Client: The target is a putative quinol monooxygenase from Phaeobacter: MQEAIIVTIKPIRETREAIISMLKEMIRKTQDFPGCLTARFLDSQDRKELVIFQVWDSSEALEAYLTWRAERGDFMQINDYIEEEQVFRTYSVLV

The starting nanobody, numbered sequentially along its chain, is: QVQLQESGGGLVQPGGSLRLSCAASGTIENILLMGWYRQAPGKERELVASIFNSGNTKYAESVEGRFTISRDNVKNTLYLQMNSLKPEDTAMYYCRDILTNSWGQGTQVTVSS

Structure prediction before any mutation:
């Protein structure tokens, strides 16, 4: 069953462009990770929220990806650029 | 933020059993991947077991078949059932929210005659 993940990030204003550049590079590589069906990086209209939207072939593929990112320290790397903890939510894909 | 608190450690004889608990509070809906880690004296922390929000589990080779990780989503509690305990299992055991790198304070497990 396909799984989606939405990650919501509130960037620190003064370093917003730095985290956007960093996440663009990370998301580009996510698109090639086994089981990734799509990965998009989105900005809110008021520019206060960044969203990462991904769809995965299976929950196992998503878990492998998240584990790989965590082991690299990638989630910790962005902590200096965000106002509060990232929000992660997963969804089963219905259509 | 997630707050994590371990309990259930203690002194047990070889071959005995313990059940560790990790109570989670705060932004618990944000937790996708949780794990139990342990640190023996003079050693680095090591992953013992992990559980993904899908229910998938993984275990260190040294504990597979003896330990069982599980999660109660109603009580927001992570468990580690430890059976057939050995002196080598003696360590401080920690609960972790892996994606946010949030740790509990630990609970001591001592396996000794």
């Amino acid at each position: 069953m396909q799984e989606a993940i939405i990650v919501t990030i509130k960037p620190i204003r003064e370093t917003r462009e730095a985290i956007i550049s960093m996440l663009k590079e990370m998301i580009r590589k996510t698109q090639d990770f086994p089981g990734c069906l799509t990965a998009r990086f989105l900005d809110s209209q008021d520019r206060k929220e960044l969203v990462i939207f991904q769809v995965w072939d299976s929950s196992e593929a998503l878990e492998a990806y998240l584990t790989w990112r965590a082991e690299r320290g990638d989630f910790m790397q962005i902590n200096d650029y965000i106002e509060e903890e990232q929000v992660f939510r997963t969804y089963s894909v219905l259509v | 933020q997630v707050q994590l608190q371990e309990s259930g450690g203690g002194l047990v004889q070889p071959g005995g059993s313990l059940r560790l608990s990790c109570a989670a509070s705060g932004t618990i809906e944000n937790i996708l991947l949780m794990g139990w880690y342990r640190q023996a004296p003079g050693k680095e922390r090591e992953l013992v077991a992990s559980i993904f929000n899908s229910g998938n589990t993984k275990y260190a080779e040294s504990v597979e078949g003896r330990f069982t990780i599980s999660r109660d989503n109603v009580k927001n509690t992570l468990y580690l059932q430890m059976n057939s305990l050995k002196p080598e299992d003696t360590a401080m055991y920690y609960c972790r929210d892996i994606l946010t790198n949030s740790w509990g304070q630990g609970t001591q497990v001592t396996v000794s005659s």

Consultant: All the structures and binding effects here are computed predictions, not laboratory measurements.

Client: What does L32I do in the binder's CDR1?

Consultant: L32 rests against F88 and T90 on a target strand. Predicted affinity increases, making this the best design so far. I32 keeps the T90 contact, while binder F52 and N56 reach target S59. The differently branched side chain may let CDR2 settle closer.

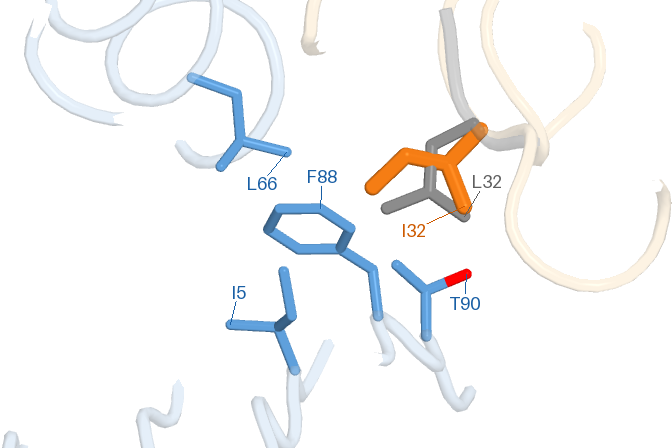
L32I near target F88 and T90, with the old side chain gray, the new one orange and target residues blue. In every panel, a dashed line is a polar contact in that particular model; some don't hold up in repeat predictions, and the text doesn't count them.

Client: And I98R in CDR3?

Consultant: I98 only grazes target A70. Predicted affinity holds steady, so I98 stays. Arginine forms a salt bridge with target E71, but the cost of shedding water may cancel that attraction.

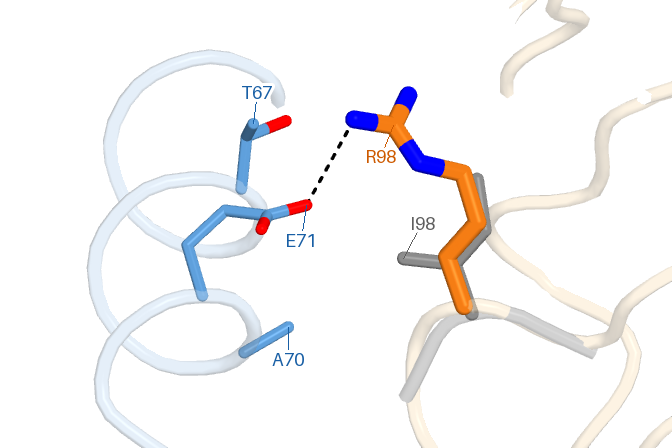
I98R beside target T67, A70 and E71.

Client: What about E29S in CDR1?

Consultant: E29 lies against target R89. The mutant's predicted affinity decreases, and it is dropped. Serine finds no lasting partner, and neighboring binder N30 loses hydrogen bonds to target E85 and F88, suggesting a loosened loop.

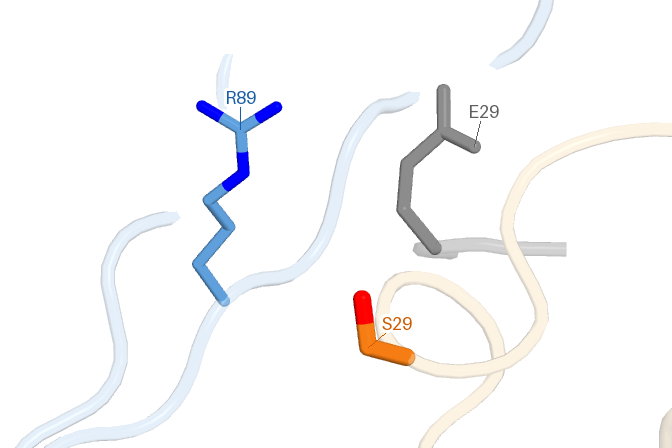
E29S beside target R89.

Client: Suppose I28T, N30D, N53Y and T100H come together?

Consultant: I28 has no stable contact. N30 touches target V87 and hydrogen-bonds to E85 and the backbone of Q86 and F88. N53, in CDR2, hydrogen-bonds to target T90, while T100, in CDR3, brushes M76 and E85.

Predicted affinity increases, and all four carry forward. T28 and D30 make little contact. Y53 hydrogen-bonds to target E3 and covers L62 and T90, and H100 lies against E85 and F88, bonding to the Q86 backbone. The rings plausibly add buried surface, though this mutant cannot apportion credit.

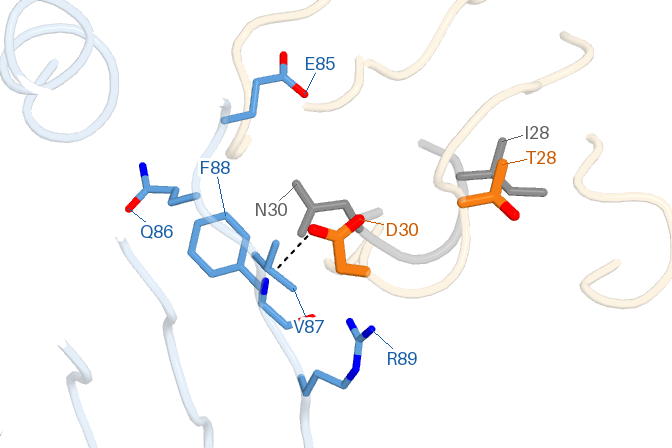
N30D and I28T along target E85 to R89.

Client: How does Y53L compare?

Consultant: Y53 spans target E3, L62 and T90. With leucine, predicted affinity decreases, so tyrosine remains. L53 merely skims T90, probably because it lacks both the ring's reach and its hydroxyl.

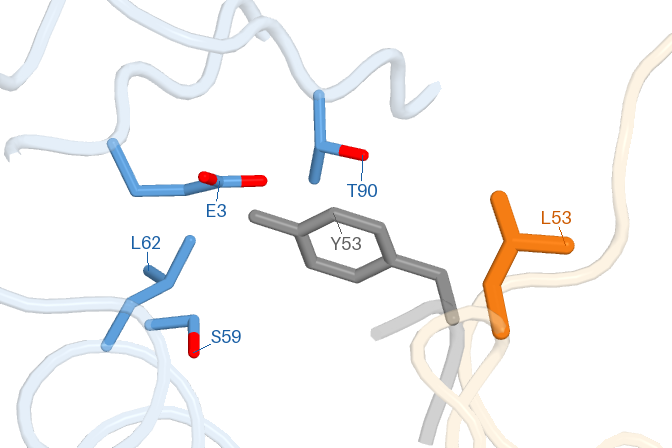
Y53L among target E3, L62 and T90.

Client: What happens with D30I, I32W, F52N and Y53T?

Consultant: D30 lightly touches target F88 and R89, I32 meets F88 and T90, F52 covers helical S59, L62, E63 and L66, and Y53 spans E3, L62 and T90. Predicted affinity decreases sharply, and the set is discarded. No reliable binding arrangement emerges, so there are no contacts to identify a culprit.

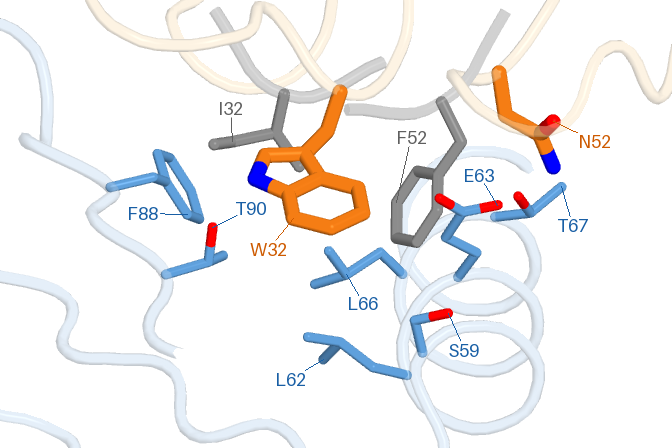
I32W and F52N with target L62, E63, L66, F88 and T90.

Client: And L33R in CDR1?

Consultant: L33 sits at the fringe of target E63 and T67. There is a large decrease in predicted affinity, so leucine stays. R33 forms no salt bridge and only brushes T67, while binder F52 leaves target L62 and L66. The long, charged side chain may disturb that neighboring hydrophobic packing.

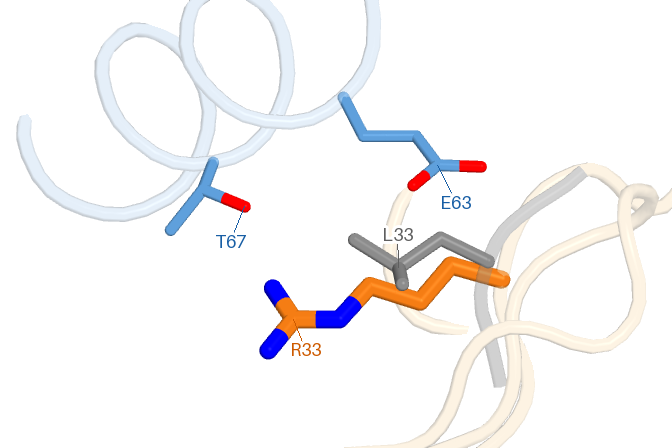
L33R near target E63 and T67.

Client: What about reverting with D30N?

Consultant: D30 has only glancing contact with target F88 and R89. Predicted affinity is essentially unchanged, and D30 is kept. Asparagine just grazes F88 and T90, so the charge seems unimportant in this design.

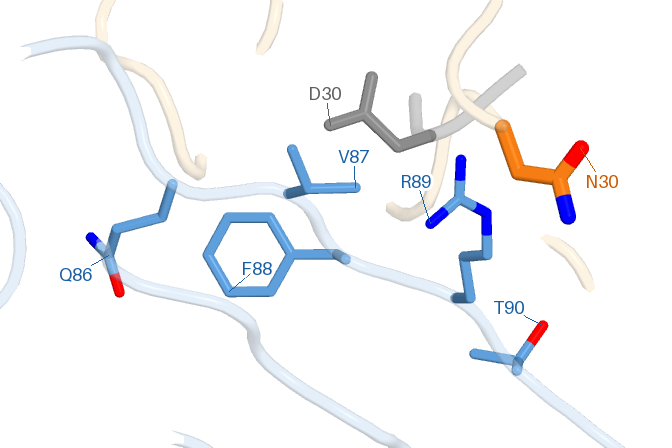
D30N along target Q86 to T90.

Client: And N101D in CDR3?

Consultant: N101 leans on target M76. The swap leaves predicted affinity about level, and N101 stays. Aspartate makes the same contact, presumably because its shape is so similar.

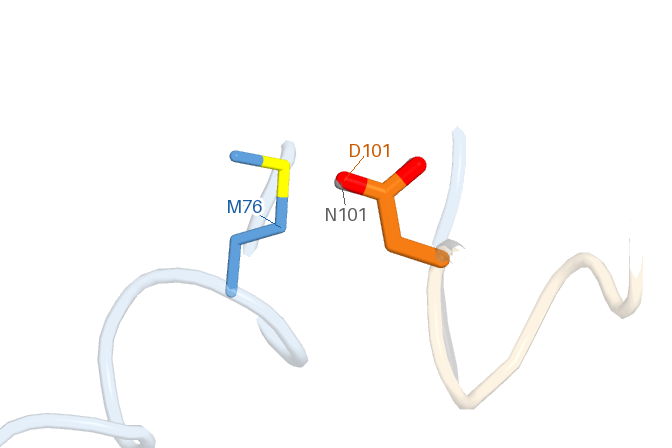
N101D beside target M76.

Client: What does H100S do?

Consultant: H100 contacts target E85 and F88 and bonds to the Q86 backbone. Predicted affinity decreases, so histidine is retained. Serine hardly reaches E85 and appears too short to replace the ring, even though binder Q1 gains a hydrogen bond to that glutamate.

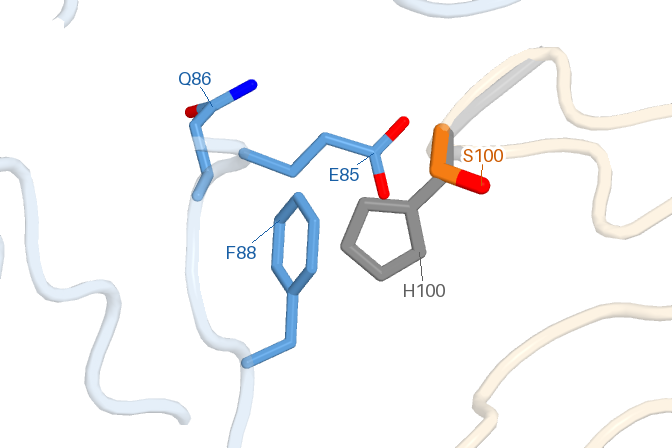
H100S near target E85, Q86 and F88.

Client: How about F52L?

Consultant: F52 lies across target S59, L62, E63 and L66. Predicted affinity hardly moves, and F52 stays. Leucine keeps all but L66, which binder L33 picks up. Binder Y53 loses its contacts, but new packing by L33 and I32 may compensate.

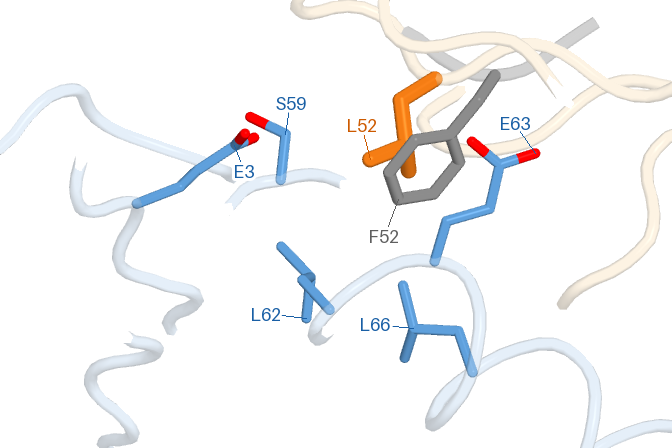
F52L against target S59, L62, E63 and L66.

Client: And I32Y?

Consultant: I32 nestles against target F88 and T90. Here predicted affinity decreases steeply, so isoleucine remains. Y32 meets F88 and R89, but the nanobody shifts: F52 and Y53 leave target L62, and Y53 loses its bond to E3. The ring is probably too bulky.

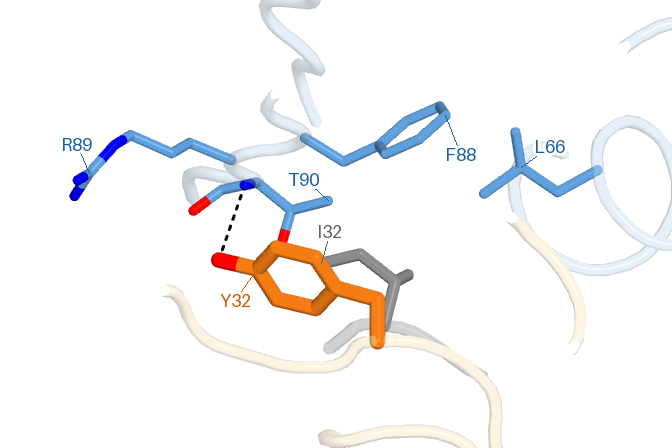
I32Y among target L66, F88, R89 and T90.

Client: Take Y53S, N56D, L99M and N101I together.

Consultant: Y53 spans target E3, L62 and T90, and N56 hydrogen-bonds to E63. In CDR3, L99 sits among target L66, F75 and F88, while N101 touches M76. The combination brings a large decrease in predicted affinity and is set aside. M99 and I101 preserve their contacts, but S53 has no steady partner and D56 puts negative charge beside target E63. Lost packing and repulsion are plausible causes, though neither is isolated.

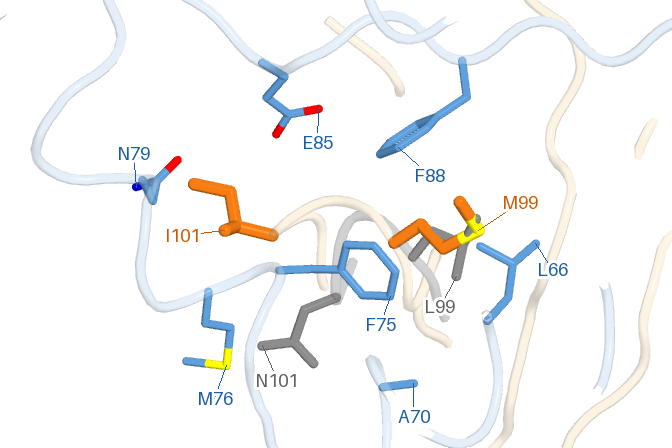
L99M and N101I near target L66, F75, M76 and F88.

Client: What does E29S do in the current background?

Consultant: E29 now forms a salt bridge with target R89. Predicted affinity increases, giving a new best design so far. S29 touches target V87 and bonds to the F88 backbone, while binder V2 and T27 gain hydrogen bonds to E85. With different neighbors, including T28 and D30, serine may now let CDR1 lie closer to the strand, where earlier it found no partner.

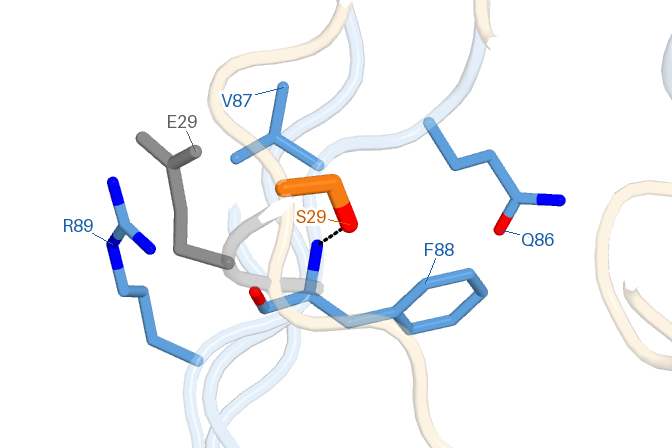
E29S beside target Q86 to R89, with the old binder overlaid on the new pose.

Client: Then S29Y?

Consultant: S29 is tucked against target V87 and the F88 backbone. Predicted affinity decreases greatly, so serine stays. Tyrosine touches V87 and bonds to E85, but binder Q1, V2 and T27 all lose E85. Its bulk seems to displace them.

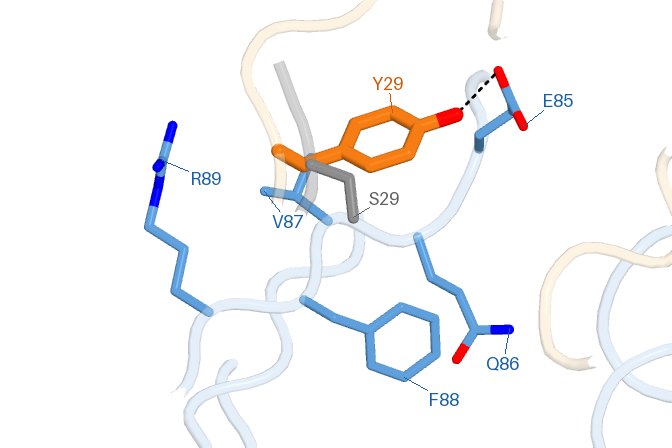
S29Y along target E85 to R89.

Client: What about G26R, T27D, F52W and H100S?

Consultant: In CDR1, G26 grazes target E85 and T27 hydrogen-bonds to it. F52 covers target L62, E63 and L66, and H100 holds E85, Q86 and F88. A large decrease in predicted affinity follows, and none is kept. R26 and D27 lack stable contacts, W52 misses L62, S100 makes little contact, and binder T28 and S29 release the strand. H100S was unfavorable alone, and D27 may be repelled by E85, but their shares are unclear.

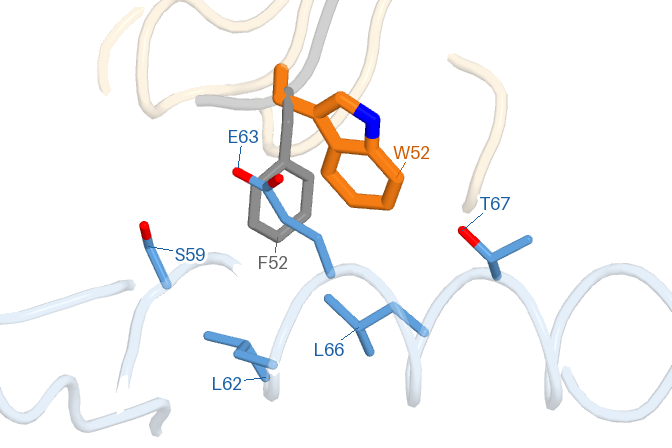
F52W against target L62, E63 and L66.

Client: And L99T?

Consultant: L99 fills the space between target L66, F75 and F88. With threonine, predicted affinity decreases, so leucine stays. T99 retains both phenylalanines but loses L66, suggesting it is too short and polar for this hydrophobic patch.

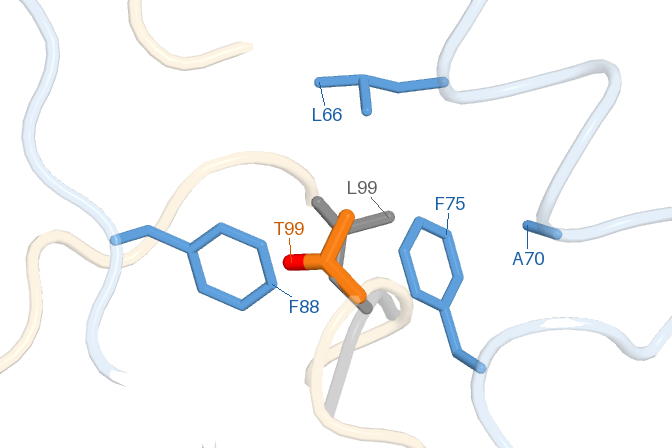
L99T among target L66, F75 and F88.

Client: Which design is best overall?

Consultant: The one carrying I28T, E29S, N30D, L32I, N53Y and T100H. Its predicted affinity is far above the starting design's, and its interface is modelled with confidence: QVQLQESGGGLVQPGGSLRLSCAASGTTSDIILMGWYRQAPGKERELVASIFYSGNTKYAESVEGRFTISRDNVKNTLYLQMNSLKPEDTAMYYCRDILHNSWGQGTQVTVSS

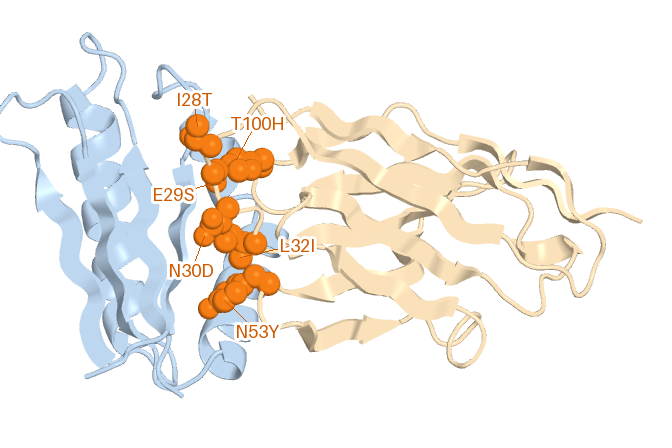
The final complex, with the target pale blue, the binder pale orange and side chains that differ from the start as orange spheres.

Client: So what does this target want from a binder?

Consultant: The predictions favor hydrophobic packing across its helices and strand, bordered by hydrogen bonds. On the binder, that means isoleucine at 32 against target F88, leucine at 99 among L66, F75 and F88, and phenylalanine or leucine at 52 by L62. Tyrosine at 53 reaches target E3 and T90, and histidine at 100 reaches E85 and Q86.

They also favor CDR1 lying close along target E85 to T90. Binder T27 bonds to E85, and D30 ends up pairing with the F88 backbone and forming a salt bridge with R89. Serine suits position 29, but only with suitable neighbors.

Avoid tyrosine at 29 or 32, arginine at 33, and smaller side chains at 53, 99 or 100. Acidic residues facing target E63 or E85 look risky too, although that evidence comes only from combined mutations.